Q: A lone tryptophan stands out among the leucines, valines and aspartates of a site on a DUF2017 domain-containing protein from Actinokineospora.

The target is: MNEHPRGVARRLVAVTRGGAMDPRGPEGALDVLSGPDHRDRLSAVLRELVEATAGMMLCRADSADAEKAFVLDLRDEEGNPVVVDELDPPVRALVRALLAELNGRPEDTGFQLELALLDDPRFDPVDVLVLALLWTVGSIEWCEEHDAPTPGWLV

The starting nanobody is: QVQLVESGGGSVQAGGSLRLSCAASGYTSRIQITAWFRQAPGKGDERVAVIYPVIGYTNYADSVKGRFTISQDNAKNTVYLQMNSLKPEDTALYYCASGNPNINSLGLTNWGQGTQVTVSS

A model of the two together, with the target as the first chain:
Amino acid sequence: MNEHPRGVARRLVAVTRGGAMDPRGPEGALDVLSGPDHRDRLSAVLRELVEATAGMMLCRADSADAEKAFVLDLRDEEGNPVVVDELDPPVRALVRALLAELNGRPEDTGFQLELALLDDPRFDPVDVLVLALLWTVGSIEWCEEHDAPTPGWLV
Amino acid sequence: QVQLVESGGGSVQAGGSLRLSCAASGYTSRIQITAWFRQAPGKGDERVAVIYPVIGYTNYADSVKGRFTISQDNAKNTVYLQMNSLKPEDTALYYCASGNPNINSLGLTNWGQGTQVTVSS
Repeated sequence: MNEHPRGVARRLVAVTRGGAMDPRGPEGALDVLSGPDHRDRLSAVLRELVEATAGMMLCRADSADAEKAFVLDLRDEEGNPVVVDELDPPVRALVRALLAELNGRPEDTGFQLELALLDDPRFDPVDVLVLALLWTVGSIEWCEEHDAPTPGWLV
Repeated sequence: QVQLVESGGGSVQAGGSLRLSCAASGYTSRIQITAWFRQAPGKGDERVAVIYPVIGYTNYADSVKGRFTISQDNAKNTVYLQMNSLKPEDTALYYCASGNPNINSLGLTNWGQGTQVTVSS
């Protein structure tokens, strides 16, 4: 009874975009957090979200220059540069997974997602999932505002 | 800018119930996590419950599972902790915390002052 990772990602995005809290709404989507192999299932859902975000970001870049390596200009809320190596470890890994996807390195994407989900008493896998969702939802909203394409399976 | 104010603490007999409230103001995002923590005398902090309201996820410490329920009223920007079947071991300062996951951190960034709960035998 395993739902496909895209189905899970689609439902989480839909719930996040709708903004309504429903104790029963995302319950099936969060089954990825329980049972055997839950880490592999969560990793697969995260990969779908990261790939979708990367795809939308590539469209935004208007990348006629497809050979250009991607870098992220990370800034805090005050506009100061943020060094990737100084981020909390799960955030650092998720950022690196996104960069790997943007630069066409899918094996590195998988490795970084595994790092993002390592057991740590200070970080919950749900925290990583929520951050990835925020990136995906923000990218969808940007694309809709600018009439840019979004992945068909995601909507 | 998020301000958190706890209320609903007090004294109660073992087996009783209390409902704590965490009222929030200054939210800048619809996506917030909220957690309840407690600190008993001589012990470190324990995360009692957490809620991610936008995705409907909740979780609890094993010590309170089945007895405590975290919930949110979006209309009032208030998170509740319903505490049933209270035990003397639940005596602690209870405080809420909230955060908005962002590029810099997955952590809780806003903390309330706390409300005392005392459960007598």

With each chain numbered sequentially, how do they meet?

A: All structures and binding outcomes here are computed predictions, not measurements. The tryptophan, target W135, meets binder I103 in CDR3, while CDR2 lies against hydrophobic helical residues and framework R47 forms a salt bridge with target D124. Each trial edits the template, meaning the best binder so far, and only improvements carry forward.

Q: What does P101A/I103V/S105A do in CDR3?

A: It gives a poorer predicted binder. In the template, P101 rests on target V130, I103 meets target L74 and W135, and S105 grazes the surface. Shortening all three may sacrifice hydrophobic contact, but the variant cannot be placed reliably.

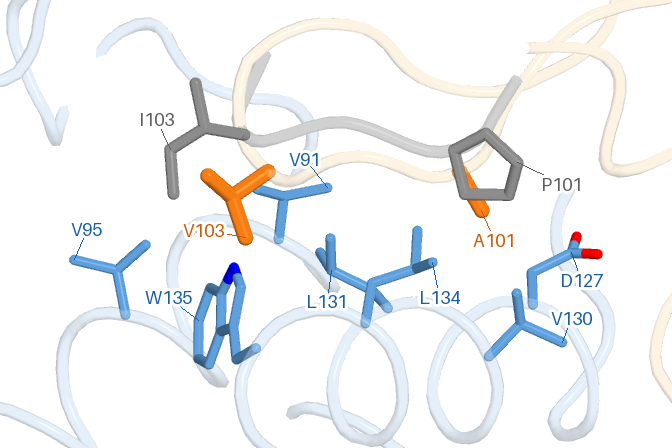
I103V/P101A overlaid on the earlier pose near target V130 and W135, with old side chains gray, new ones orange and target residues blue. These views use one predicted model apiece and draw its polar contacts as dashes; a bond that most other predictions lack is treated as absent in the text.

Q: And I31M/P53K/L106Y, one edit in each CDR?

A: The predicted effect is negative. Binder I31 originally touches target L134, P53 has no regular partner, and L106 nestles among target V91, F123, D127 and L131. Tyrosine might crowd that spot, though the new arrangement is uncertain and any of the edits could be responsible.

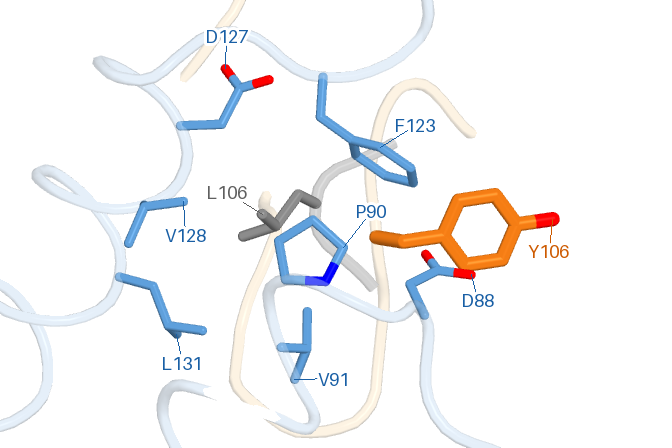
L106Y overlaid on the earlier pose among target V91, F123 and L131.

Q: What about Y57L alone, in CDR2?

A: This is a poorer predicted binder, with no dependable placement. The tyrosine lies against target L30, L33 and V126. Leucine is also hydrophobic, so the ring's shape or its hydroxyl probably matters.

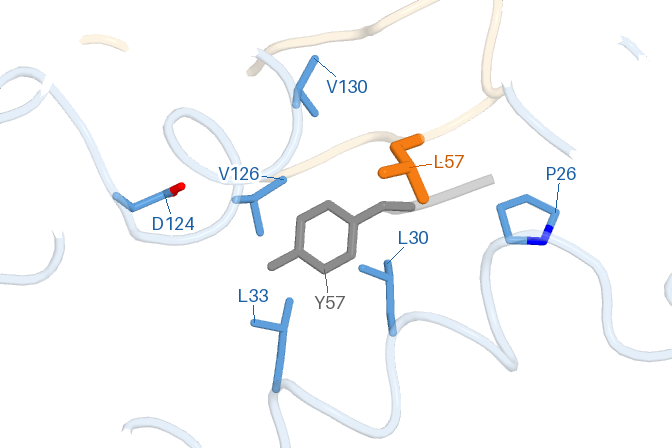
Y57L beside target L30, L33 and V126.

Q: How does N104S fare in CDR3?

A: The predicted effect is neutral, so the template stays. Asparagine only brushes target D76, V82, L87 and D88, and serine brushes just D76. There seems to be little to lose.

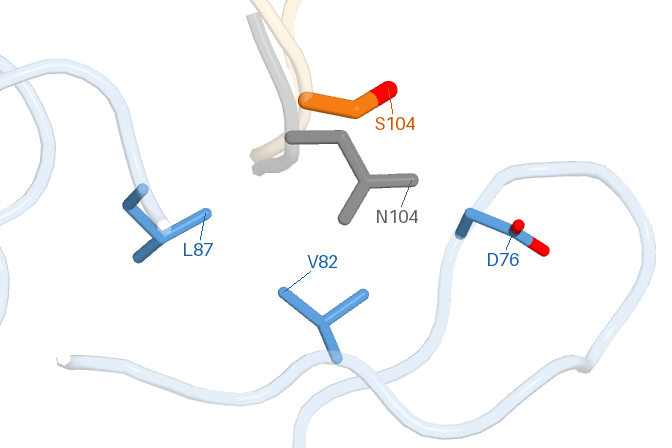
N104S near target D76, V82 and L87.

Q: What comes of Y52K/N100Y/N102F?

A: A much poorer predicted binder. In CDR2, Y52 covers target V126 and V130 and hydrogen-bonds to target D127, while both CDR3 asparagines hardly engage. Losing that ring is a plausible cause, as is the added CDR3 bulk, and no trustworthy pose distinguishes them.

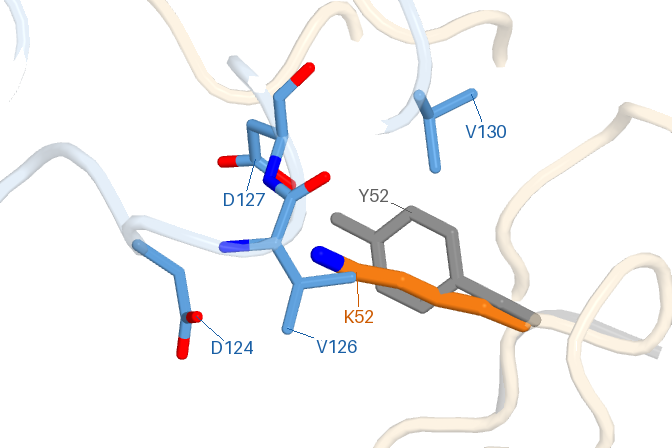
Y52K overlaid on the earlier pose by target V126, D127 and V130.

Q: And Y57N?

A: The predicted effect is negative, and the binder's position is unresolved. Small, polar asparagine presumably cannot cover target L30, L33 and V126 as tyrosine does.

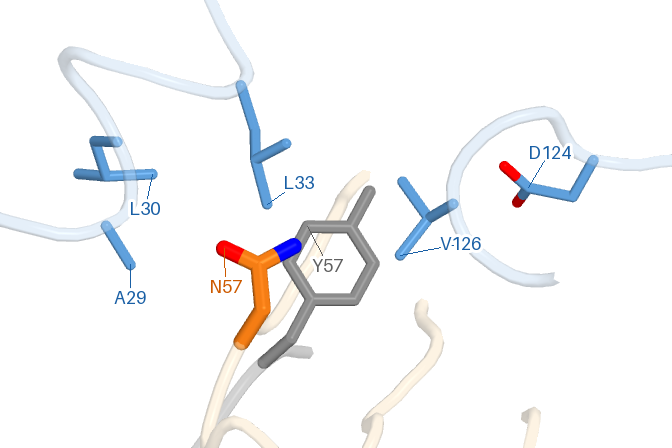
Y57N facing target L30, L33 and V126.

Q: How does the trial of R30K/S105V/L106K turn out?

A: Its predicted effect is strongly negative. In the template, R30 in CDR1 meets target G19, and S105 skims target D88 and V91. Lysine at binder position 106 would bring charge into largely hydrophobic surroundings, a likely cost, although the new contacts are unknown and the edit is not isolated.

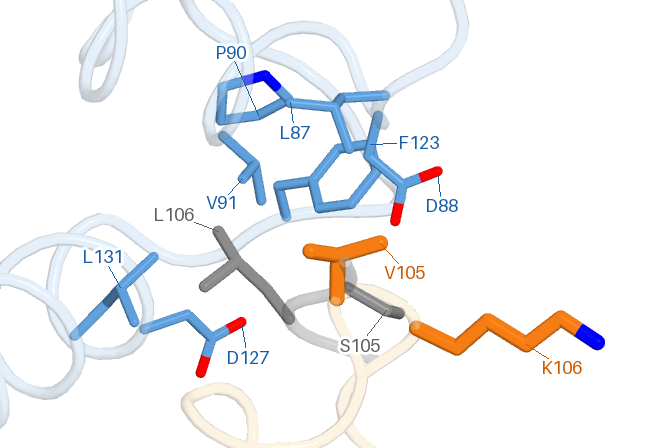
L106K/S105V overlaid on the earlier pose near target V91, F123 and L131.

Q: What about I55G/Y57T/S105T?

A: That is a poorer predicted binder, without a settled pose. In CDR2, glycine removes an isoleucine loosely surrounded by target residues including V15, L30, V130 and L133, and threonine replaces the Y57 ring. Both could leave hydrophobic surface uncovered, but the three edits share the result.

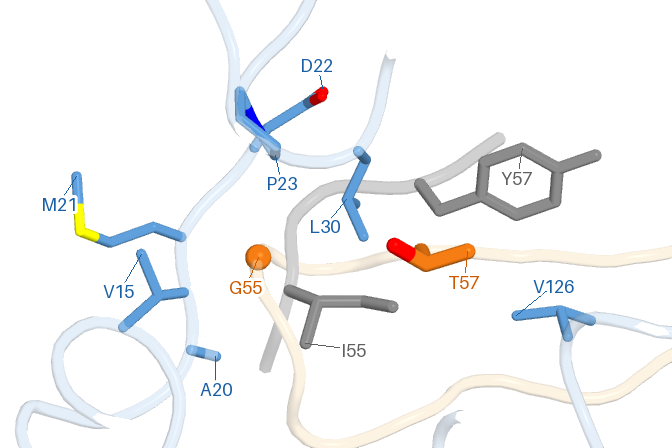
I55G/Y57T with target V15, L30 and V126.

Q: What does I55P do?

A: The predicted effect is negative. Proline may reach less of that hydrophobic patch or distort CDR2, but the modelled complex is too uncertain to tell.

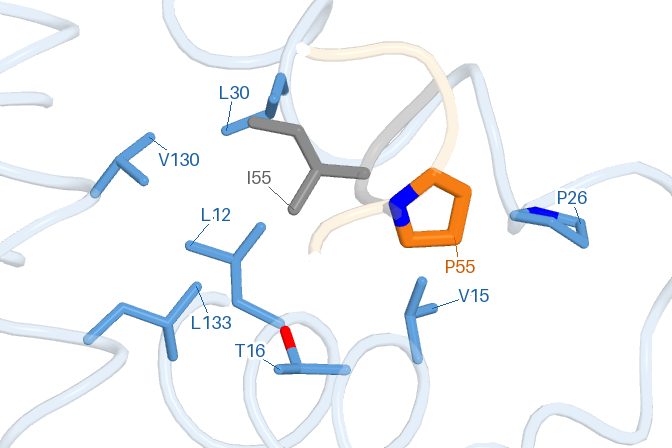
I55P near target V15, L30 and L133.

Q: And I55Y?

A: This is a better predicted binder and becomes the template. Where isoleucine makes glancing contact, tyrosine presses against target V15, L30, V130 and L133 and hydrogen-bonds to target T16, suggesting a fuller fit. Binder R47 adds contacts with target R122 and F123, and Y57 with target D124, while V54 leaves target T16 and I103 leaves target L74.

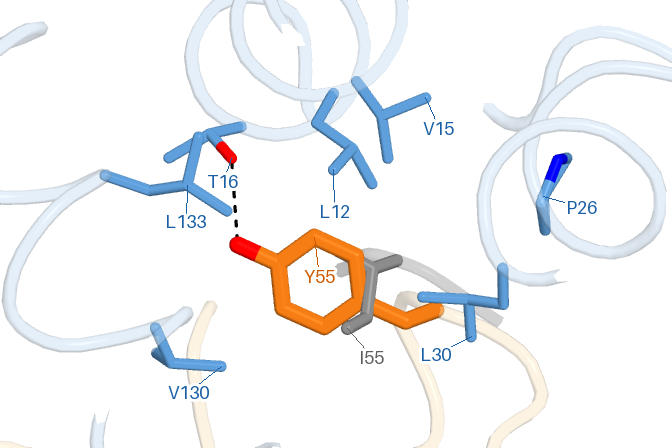
I55Y among target V15, T16, L30, V130 and L133.

Q: How does Y55L compare?

A: It is a far poorer predicted binder. Of tyrosine's partners, leucine keeps only target L30, and it cannot supply the side-chain hydrogen bond. Binder R47 also loses target F123, and P101 loses target V130, so the loosening appears to spread.

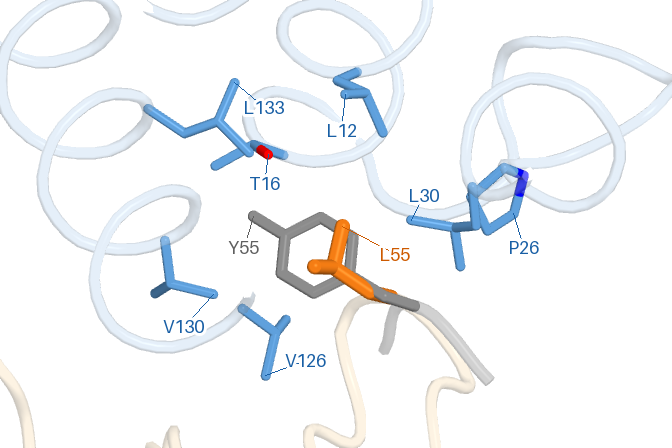
Y55L beside target T16, L30 and V130.

Q: What happens with R30N/P101Y/N104I?

A: The predicted effect is negative. Binder Y101 keeps target V130 and adds L131, L134 and a hydrogen bond to D127, while I104 settles against the target loop around D76. However, N30 loses arginine's contact with target G19 and its hydrogen bond to the T16 backbone. The binder also shifts, and R47 lets go of target R122 and F123. These losses may outweigh the gains.

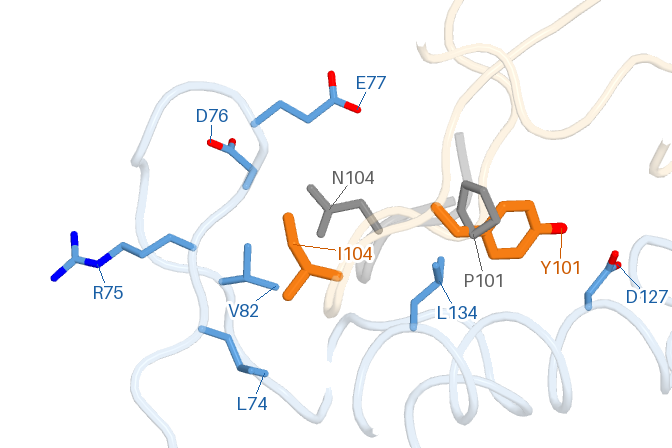
N104I/P101Y with target D76, V82, D127 and L134.

Q: And Y55R/Y57W/L106I?

A: A much poorer predicted binder results, with no clear placement. The edits replace three well-engaged side chains, including tyrosines that hydrogen-bond to target T16 and D124. Charge at 55, bulk at 57 or altered branching at 106 could each spoil the binder's fit.

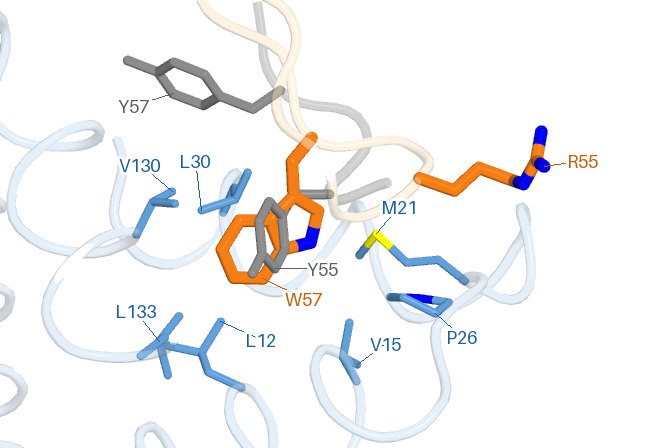
Y57W/Y55R near target V15, L30 and V130.

Q: What does I103E do?

A: Predicted binding is about unchanged, and the template keeps isoleucine. Glutamate still lies against target W135 and adds a backbone hydrogen bond to it, while binder L106 loses target F123. Position 103 may be exposed enough to tolerate charge.

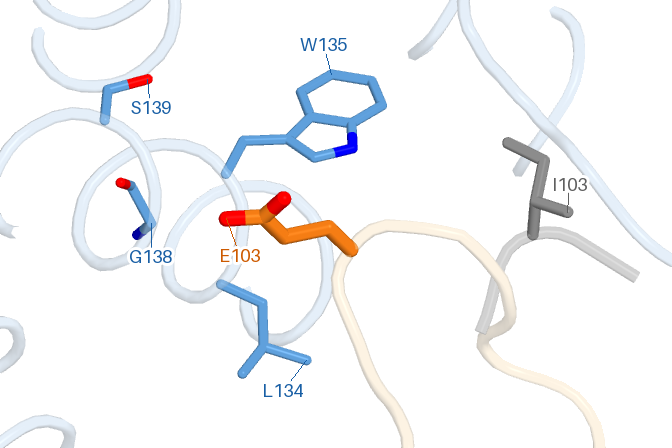
I103E beside target L134 and W135, with the old binder overlaid on the new pose.

Q: What about Y55I/G56D/N104R?

A: The predicted effect is positive, and all three edits enter the template. Where asparagine only grazes the target loop, R104 lies along target D76 and V82, forms a salt bridge with D76 and hydrogen-bonds to the P81 backbone. Binder D56, like the glycine it replaces, scarcely touches the target. The restored I55 meets target L12, L30 and V130 but lacks the bond to T16. Binder R47 trades target R122 and F123 for a salt bridge with D124, to which Y57 loses its hydrogen bond. The reach and charge of R104 offer a plausible explanation, though no trial isolates it.

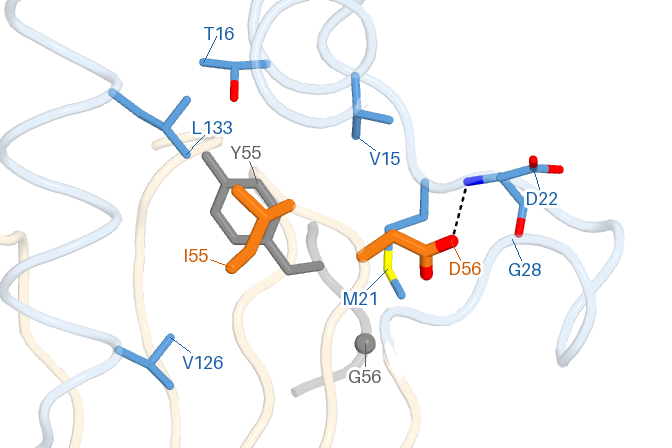
Y55I/G56D near target V15, T16 and M21.

Q: How does T28I/Q32S/L108Y fare?

A: It is a better predicted binder and becomes the template. None of these CDR1 and CDR3 positions touches the target consistently, before or after. Elsewhere, binder I31 loses target L134 and L106 loses target V128. The contacts do not explain the gain.

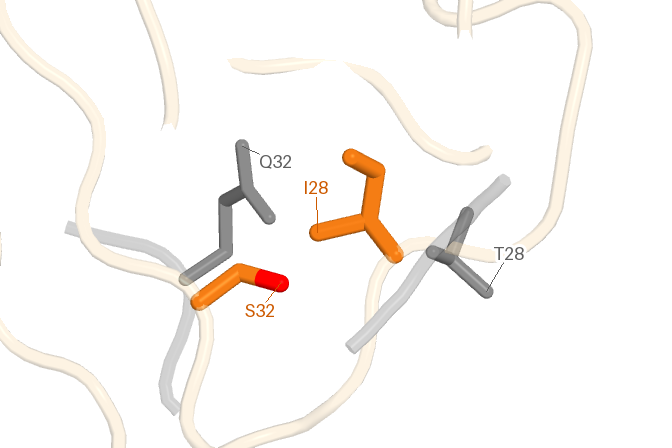
T28I/Q32S, with no target residue close enough to draw.

Q: Which design is best overall?

A: That one, a far better predicted binder than the start, with a confidently modelled interface. It carries T28I/Q32S/G56D/N104R/L108Y and reads: QVQLVESGGGSVQAGGSLRLSCAASGYISRISITAWFRQAPGKGDERVAVIYPVIDYTNYADSVKGRFTISQDNAKNTVYLQMNSLKPEDTALYYCASGNPNIRSLGYTNWGQGTQVTVSS

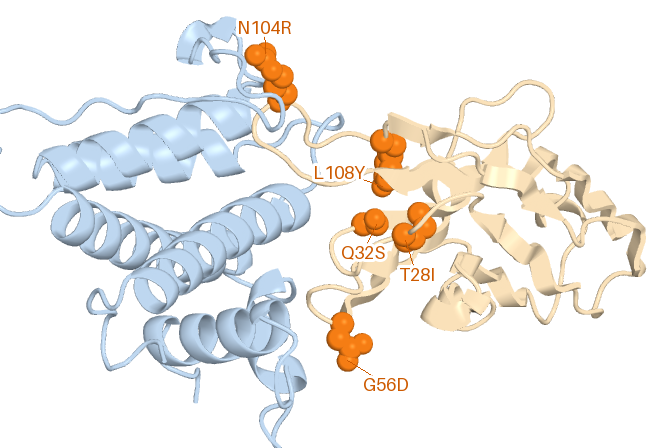
The final complex, with the target pale blue, the binder pale orange and side chains that differ from the start as orange spheres.

Q: So what does this target want from a binder?

A: The predictions favor hydrophobic cover for its helices and polar partners for its aspartates. On the binder, that means tyrosine at 57 against target L30, L33 and V126, and leucine at 106 among target V91, F123 and L131. Binder Y52, V54, I55 and P101 gather around target V130, with Y52 hydrogen-bonding to target D124 and D127. Binder R47 and R104 pair with target D124 and D76 respectively, and R30 bonds to the target backbone at V15 and T16.

Binder position 103 accepts isoleucine or glutamate against target W135. At 55, tyrosine is favored as a single edit, although the best combination has isoleucine. The predictions argue against leucine or proline at 55 and leucine or asparagine at 57. Less certainly, since other edits accompany them, they also disfavor lysines at 52 and 106.